# Mutations in a minibinder against an Atlauavirus virion structural protein

Target sequence, possibly a single domain of the protein: MKTFRYSSTDLNQGMANLLISLEHGVASDRVQVNPIEVGTPVVSYVTDTTRRGTHVIVGFARGTTTEANPWGTEGLKTVYQVAWVAEAVRFIPEAVVPIVSTTRANEEMAQALMVAALAPRY

Starting minibinder, 63 residues: MTKREHLEASRDFIRRVARRHPRARRALELFAEGAERQIEAVEDGVPVDIGPLIDEALALLDR

Co-folded model of the target and the binder:
Amino acid sequence: MKTFRYSSTDLNQGMANLLISLEHGVASDRVQVNPIEVGTPVVSYVTDTTRRGTHVIVGFARGTTTEANPWGTEGLKTVYQVAWVAEAVRFIPEAVVPIVSTTRANEEMAQALMVAALAPRY
Amino acid sequence: MTKREHLEASRDFIRRVARRHPRARRALELFAEGAERQIEAVEDGVPVDIGPLIDEALALLDR
């Protein structure tokens, strides 16, 4: 599973980046983009400390590509291509999936977010 | 860089990027409006809750 956590210190920017990821079918890392197995689960999220929950999208890796930077005004960027399975951003309350601030614990949080986000909407 | 300057940069960036994403443009513009209200809140010293704008933007995408 590959996870991308966007900034919660500027919630507007974090949410904008998440929506761009959803709309363009991509995800990006701050570091070198490495080869990824097609079908690898991908979780992208923004923690919302004001409303105490997490905004999440879930999908599967389709590979990598180099294209005009979807989050920028100029230049090329190598990105993960993602088939997002959620039609919209899901909000997962802190009571359902606790917010964790460490990078290692983020994988457990991301897995719980994936399970919660894929649950039926009733 | 001051908090106000960061918010101004975020607002301007979101507005520029919104032009590249027409299906998400309206939702992205609501996030830029959230940054604008937070700039006003910094200047006034009064907190603002942008949660309703986030909810509105997400509701647009759910359609």

The site comprised a target helix, running from Leu11 to His24, and its neighbouring loops. Binder helix 1 lay against this helix and the target loop around Trp71. Helix 2 covered the target's nonpolar Met15, Ala16, Leu19 and Ile20, with polar contacts to Asn12 and Glu23, and helix 3 reached target Arg51 and Val89. Nothing was tested experimentally: all structures and effects on binding were computed predictions.

## 1. I54S

After I54S, the binder was predicted to bind more loosely, and the starting design remained the running best. Ile54, in binder helix 3, had rested against target Leu11. Small, polar serine probably supplied less hydrophobic packing, although the variant could not be placed reliably on the target.

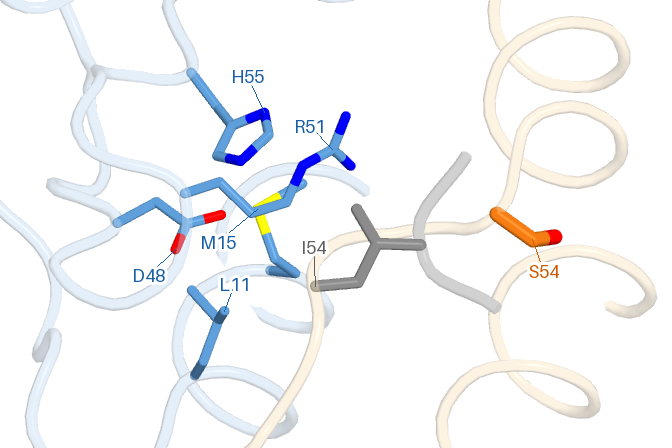
I54S overlaid on the earlier pose near target Leu11, Met15 and His55, with the old side chain gray, the new one orange and target residues blue. Dashes in these pictures mark polar contacts in a single prediction; only those that persist from model to model count as bonds in the text.

## 2. G34H

G34H yielded a tighter binder in the prediction and was carried forward. Gly34, in binder helix 2, had only grazed target Asn12, whereas histidine hydrogen-bonded to it, a plausible source of the gain. Contacts also shifted elsewhere: among other changes, binder Val17 gained target Trp71, while binder Ile54 lost target Leu11 and binder Asp55 lost its salt bridge to target Arg51.

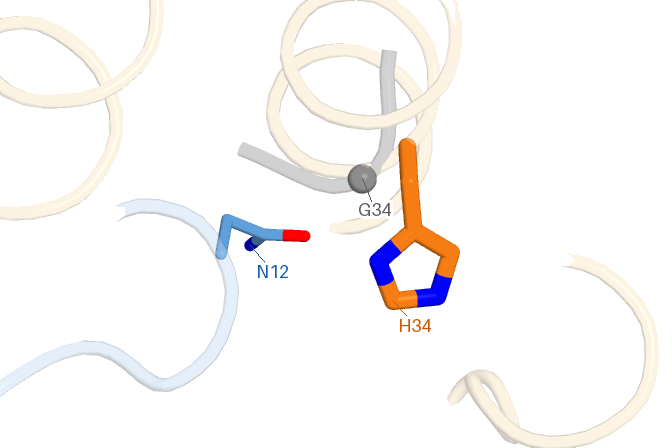
G34H beside target Asn12.

## 3. L58I

Predicted binding after L58I was greatly reduced, and the mutation was dropped. Leu58, in binder helix 3, had made only glancing contact with target Leu19, Leu22 and Val89. Isoleucine branches closer to the backbone and may have fitted these surroundings poorly, but no dependable complex emerged, and such light contacts did not explain so large a loss.

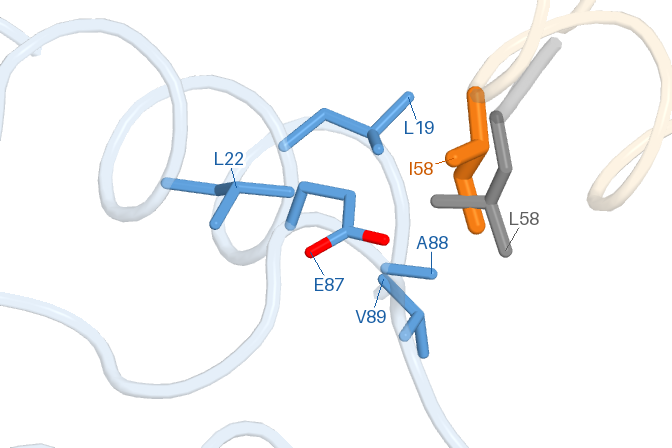
L58I with target Leu19, Leu22 and Val89.

## 4. G51S+D62E

The G51S+D62E mutations severely compromised computed affinity and were not kept. In binder helix 3, Gly51 had just brushed target Arg51, while binder Asp62 had no consistent partner. The mutations added a small polar side chain and lengthened an acidic one. The variant's placement was uncertain, and the contacts offered no clear cause.

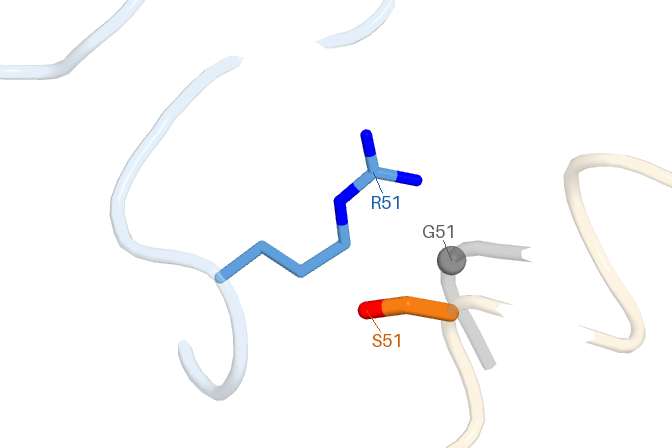
G51S beside target Arg51.

## 5. H6M+V17M+R20M+A27V

After H6M+V17M+R20M+A27V, the binder was expected to bind far more loosely, so the G34H design stood. In helix 1, binder His6 had hydrogen-bonded to target Thr9, and binder Arg20 to the backbone of target Asn69 and Gly72. Binder Val17 had nestled against target Ile20, Trp71 and Gly72, and binder Ala27, in helix 2, had skimmed target Leu19. Methionine side chains cannot donate hydrogen bonds, which may have contributed, but no reliable complex was obtained and no mutation was isolated.

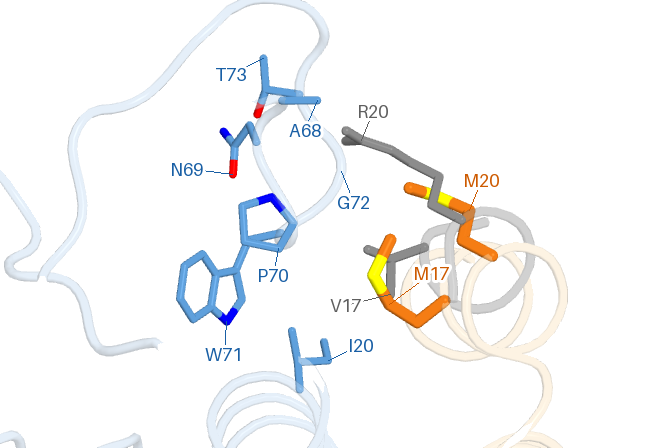
V17M and R20M with target Ile20 and the Ala68–Thr73 segment.

## 6. A35F

A35F yielded a much looser binder in the model and was discarded. Ala35, in binder helix 2, had sat directly against target Asn12. A space suited to a methyl group probably could not take a phenyl ring, though the variant lacked a well-defined binding mode to confirm this.

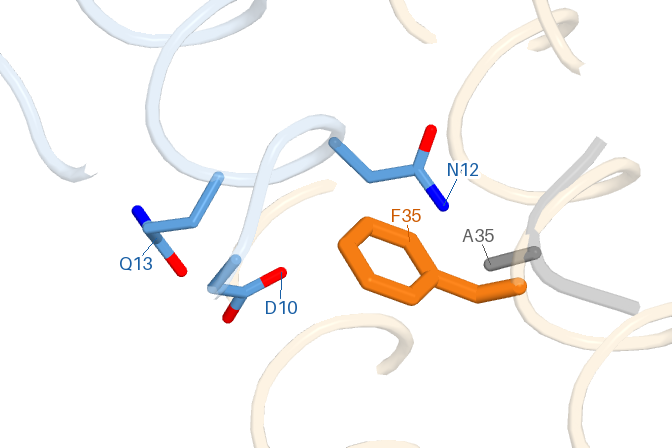
A35F with target Asp10, Asn12 and Gln13.

## 7. G51S+L58I

Modelled binding after G51S+L58I fell sharply, leaving the running best unchanged. Binder Gly51 had lightly touched target Arg51, as binder Leu58 had target Leu19, Leu22 and Val89. No trustworthy arrangement was found for the variant, so serine evidently did not offset the cost of isoleucine in this background.

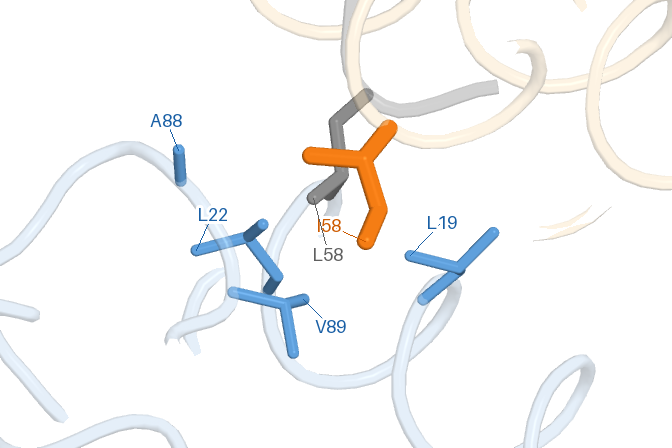
L58I with target Leu19, Leu22, Ala88 and Val89.

## 8. F31L+G51S+L58I+D62E

The F31L+G51S+L58I+D62E mutations boosted predicted affinity and joined G34H in the running best. Phe31, in binder helix 2, had covered target Asn12, Met15 and Leu19; leucine lay against Met15 and Ala16. Binder Ser51 now leaned on target Arg51, binder Ile58 packed against target Met15 and Val89, and binder Glu62 grazed the target's Glu87–Val89 loop. Binder Ile54 regained target Leu11, and binder Asp55 its salt bridge, although binder Val17 lost target Trp71.

The helix 3 mutations had all appeared in poorly faring variants that retained Phe31. The smaller leucine may have let that helix settle against the target, but F31L was never isolated, so the gain belonged to the combination.

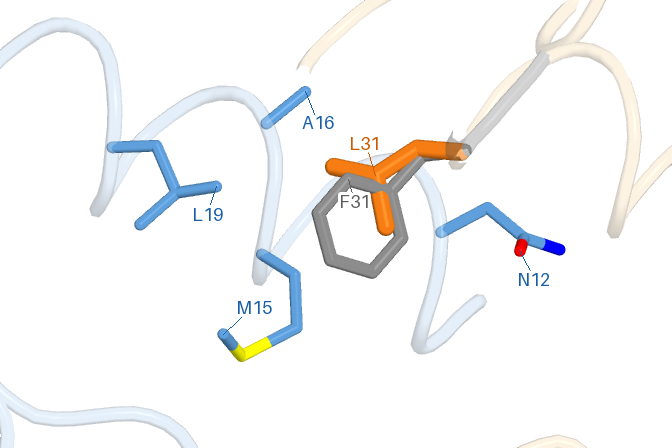
F31L with target Asn12, Met15, Ala16 and Leu19.

## 9. H21F+H34D+I50G+S51E

After H21F+H34D+I50G+S51E, the binder was predicted to hold the target far more loosely, and the set was rejected. His21, in a binder loop, had packed against target Ile20 and Pro70 and hydrogen-bonded to the Pro70 backbone. Binder His34 had bonded to target Asn12 and binder Ser51 had contacted target Arg51, while binder Ile50 had no lasting contact. Phenylalanine lacks a side-chain hydrogen-bond donor, and glycine can destabilize a helix; either might have mattered, but the complex was too uncertain to tell.

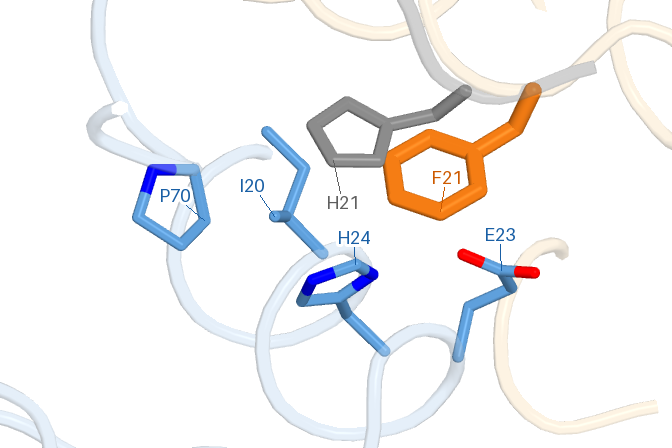
H21F overlaid on the earlier pose, with target Ile20, His24 and Pro70.

## 10. H21M+D55Q

H21M+D55Q gave a far weaker binder by computation and was not retained. Methionine could not reproduce the hydrogen bond from binder His21 to the target Pro70 backbone, nor neutral glutamine the salt bridge from binder Asp55 to target Arg51. Either loss, or both, could explain why the variant found no convincing position on the target.

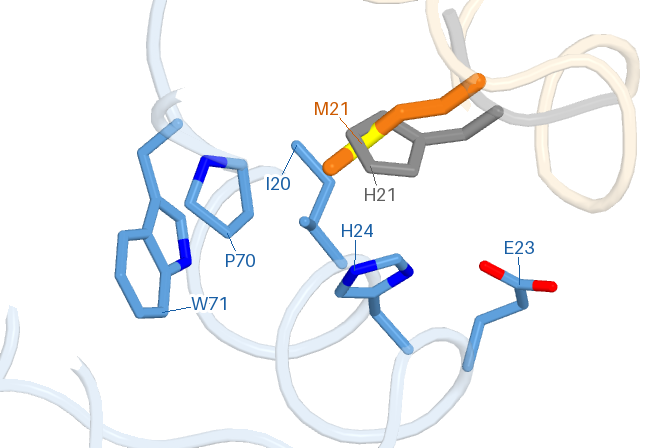
H21M overlaid on the earlier pose, with target Ile20, Pro70 and Trp71.

## 11. F13W+H34G

Predicted binding after F13W+H34G was greatly improved, and this variant became the running best. Phe13, in binder helix 1, had contacted target Gln13 and Gly72. Tryptophan, with its larger ring and NH donor, spread over target Gln13, Ala16 and Trp71 and hydrogen-bonded to the Trp71 backbone. Binder Val17 also gained packing against target Ile20 and Trp71, while restoring binder Gly34 gave up the hydrogen bond to target Asn12. Better seating of helix 1 was a plausible explanation, but the two mutations' contributions were not separated.

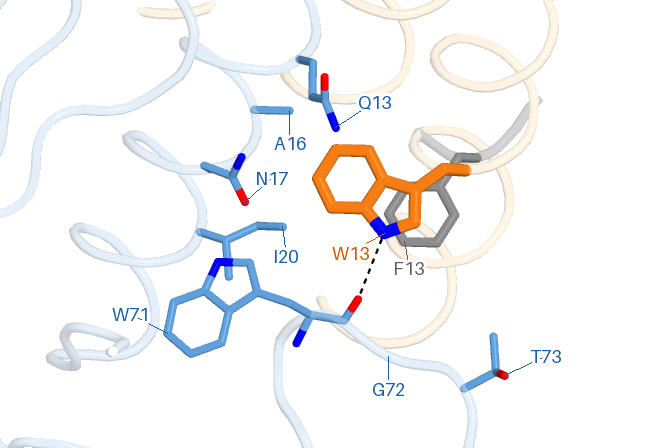
F13W with target Gln13, Ala16, Trp71 and Gly72.

## 12. I50G+S51F

The I50G+S51F mutations compromised modelled affinity and were set aside. Binder Ser51 had both packed against and hydrogen-bonded to target Arg51, and binder Ile50 had brushed target Asn12. Neither replacement kept a stable contact. The lost polar interaction, or a helix 3 made more flexible by glycine, may have been responsible.

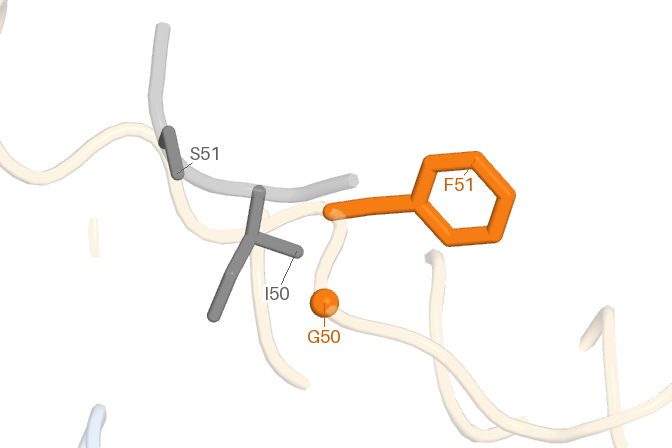
S51F and I50G, with the old binder overlaid on the new pose and no target residue near enough to draw.

## 13. R23K+A24N+G34Y+I54W

After R23K+A24N+G34Y+I54W, much looser binding was expected, and the running best stood. In helix 2, binder Arg23 had formed a salt bridge with target Glu23, against which binder Ala24 also rested. Binder Gly34 had grazed target Asn12, and binder Ile54 had packed against target Leu11 and Met15. Lysine preserved the charge, but the other replacements added bulk, so crowding was possible; no reliable structure was available to show it.

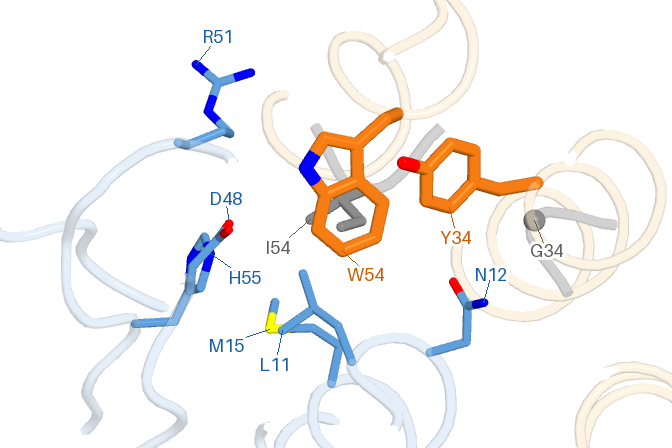
I54W and G34Y with target Leu11, Asn12, Met15 and His55.

## 14. A24L+L28I

A24L+L28I yielded a looser binder in the prediction and was not adopted. In helix 2, binder Leu24 kept alanine's contact with target Glu23 and added Ile20, whereas binder Ile28 kept target Ile20 but lost Ala16. Binder Ile14 also lost target Ala16, and binder Leu61 lost target Leu22 and Glu23. The altered shapes probably disturbed neighbouring packing, outweighing a new hydrogen bond from binder Arg20 to the target Asn69 backbone.

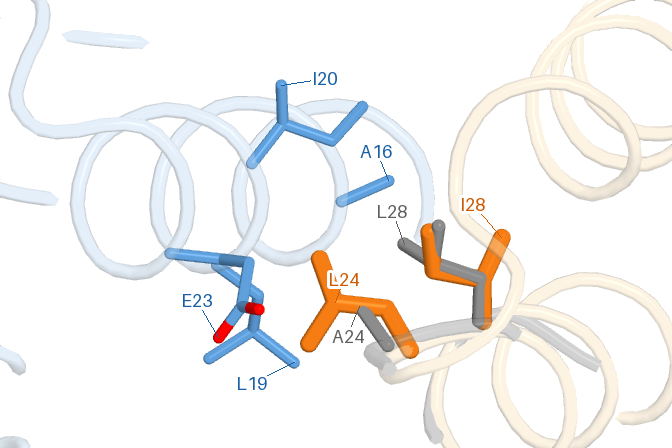
A24L and L28I with target Ala16, Leu19, Ile20 and Glu23.

## 15. L7A+R16E+A24L+L61E

Computed binding after L7A+R16E+A24L+L61E was reduced, and none of these mutations was kept. Binder position 7 still only skimmed target Asp10, and binder Leu24 again reached target Ile20. Binder Glu16 lost arginine's contact with target Thr73. In helix 3, binder Glu61 retained packing against target Leu19 and Leu22 but brought a negative charge close to target Glu23. Repulsion was a reasonable, though unisolated, cause.

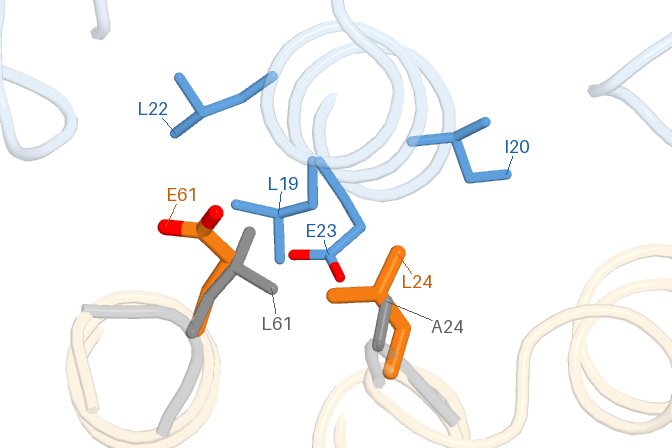
L61E and A24L with target Leu19, Ile20, Leu22 and Glu23.

## 16. W13I

The W13I mutation left predicted affinity about the same, and the running best kept tryptophan. Isoleucine only brushed target Gln13 and Trp71, giving up the ring's packing and its hydrogen bond, and binder Val17 lost target Ile20. New contacts may have compensated: binder Ile14 met target Gln13, binder Arg20 bonded to the target Asn69 backbone, and the backbone of binder Ala35 bonded to target Asn12. Tryptophan's particular interactions therefore appeared dispensable.

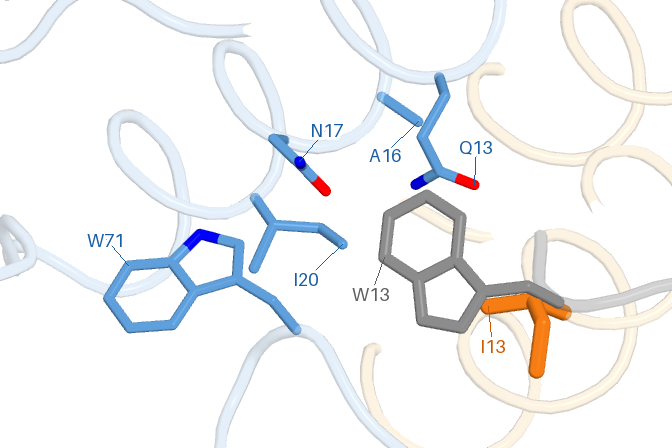
W13I with target Gln13, Ala16, Ile20 and Trp71.

## The best design and the target's preferences

Variant 11 was the best overall. It differed from the start by F13W+F31L+G51S+L58I+D62E, had a confidently modelled interface and was predicted to bind far more tightly.

Final sequence: MTKREHLEASRDWIRRVARRHPRARRALELLAEGAERQIEAVEDGVPVDISPLIDEAIALLER

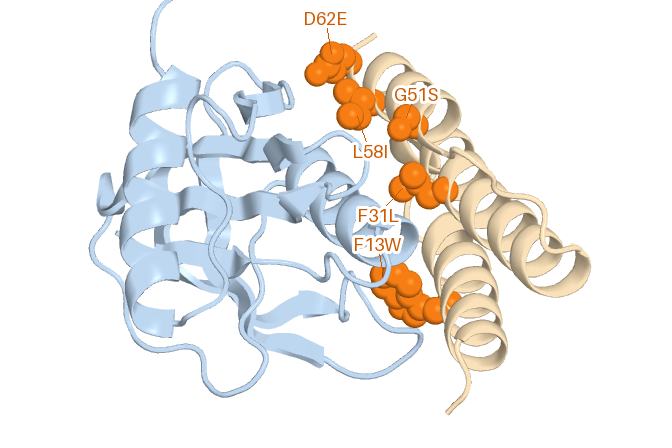
The final complex, with the target pale blue, the binder pale orange and side chains that differ from the start as orange spheres.

The predictions favored a closely fitted nonpolar core, with binder Ile14, Val17, Leu28, Leu31, Ile54, Ile58 and Leu61 covering target Leu11, Met15, Ala16, Leu19, Ile20 and Val89. Binder Ser51, Ile58 and Glu62 were favored only when introduced together with Leu31. Binder position 13 accepted tryptophan or isoleucine, and histidine at position 34 helped the starting design but was unnecessary in the final one.

Around this core, the predictions favored matched polar groups: hydrogen-bond donors at binder positions 20 and 21 for the backbone of the target's Pro70–Thr73 loop, binder Arg23 opposite target Glu23, and binder Ser51 and Asp55 beside target Arg51. They disfavored a small polar residue at binder position 54 and a bulky ring at 35. More tentatively, since the evidence came from combined mutations, they argued against enlarging binder Ala24, placing glycine at position 50, removing the polar anchors, or setting an acidic side chain next to target Glu23.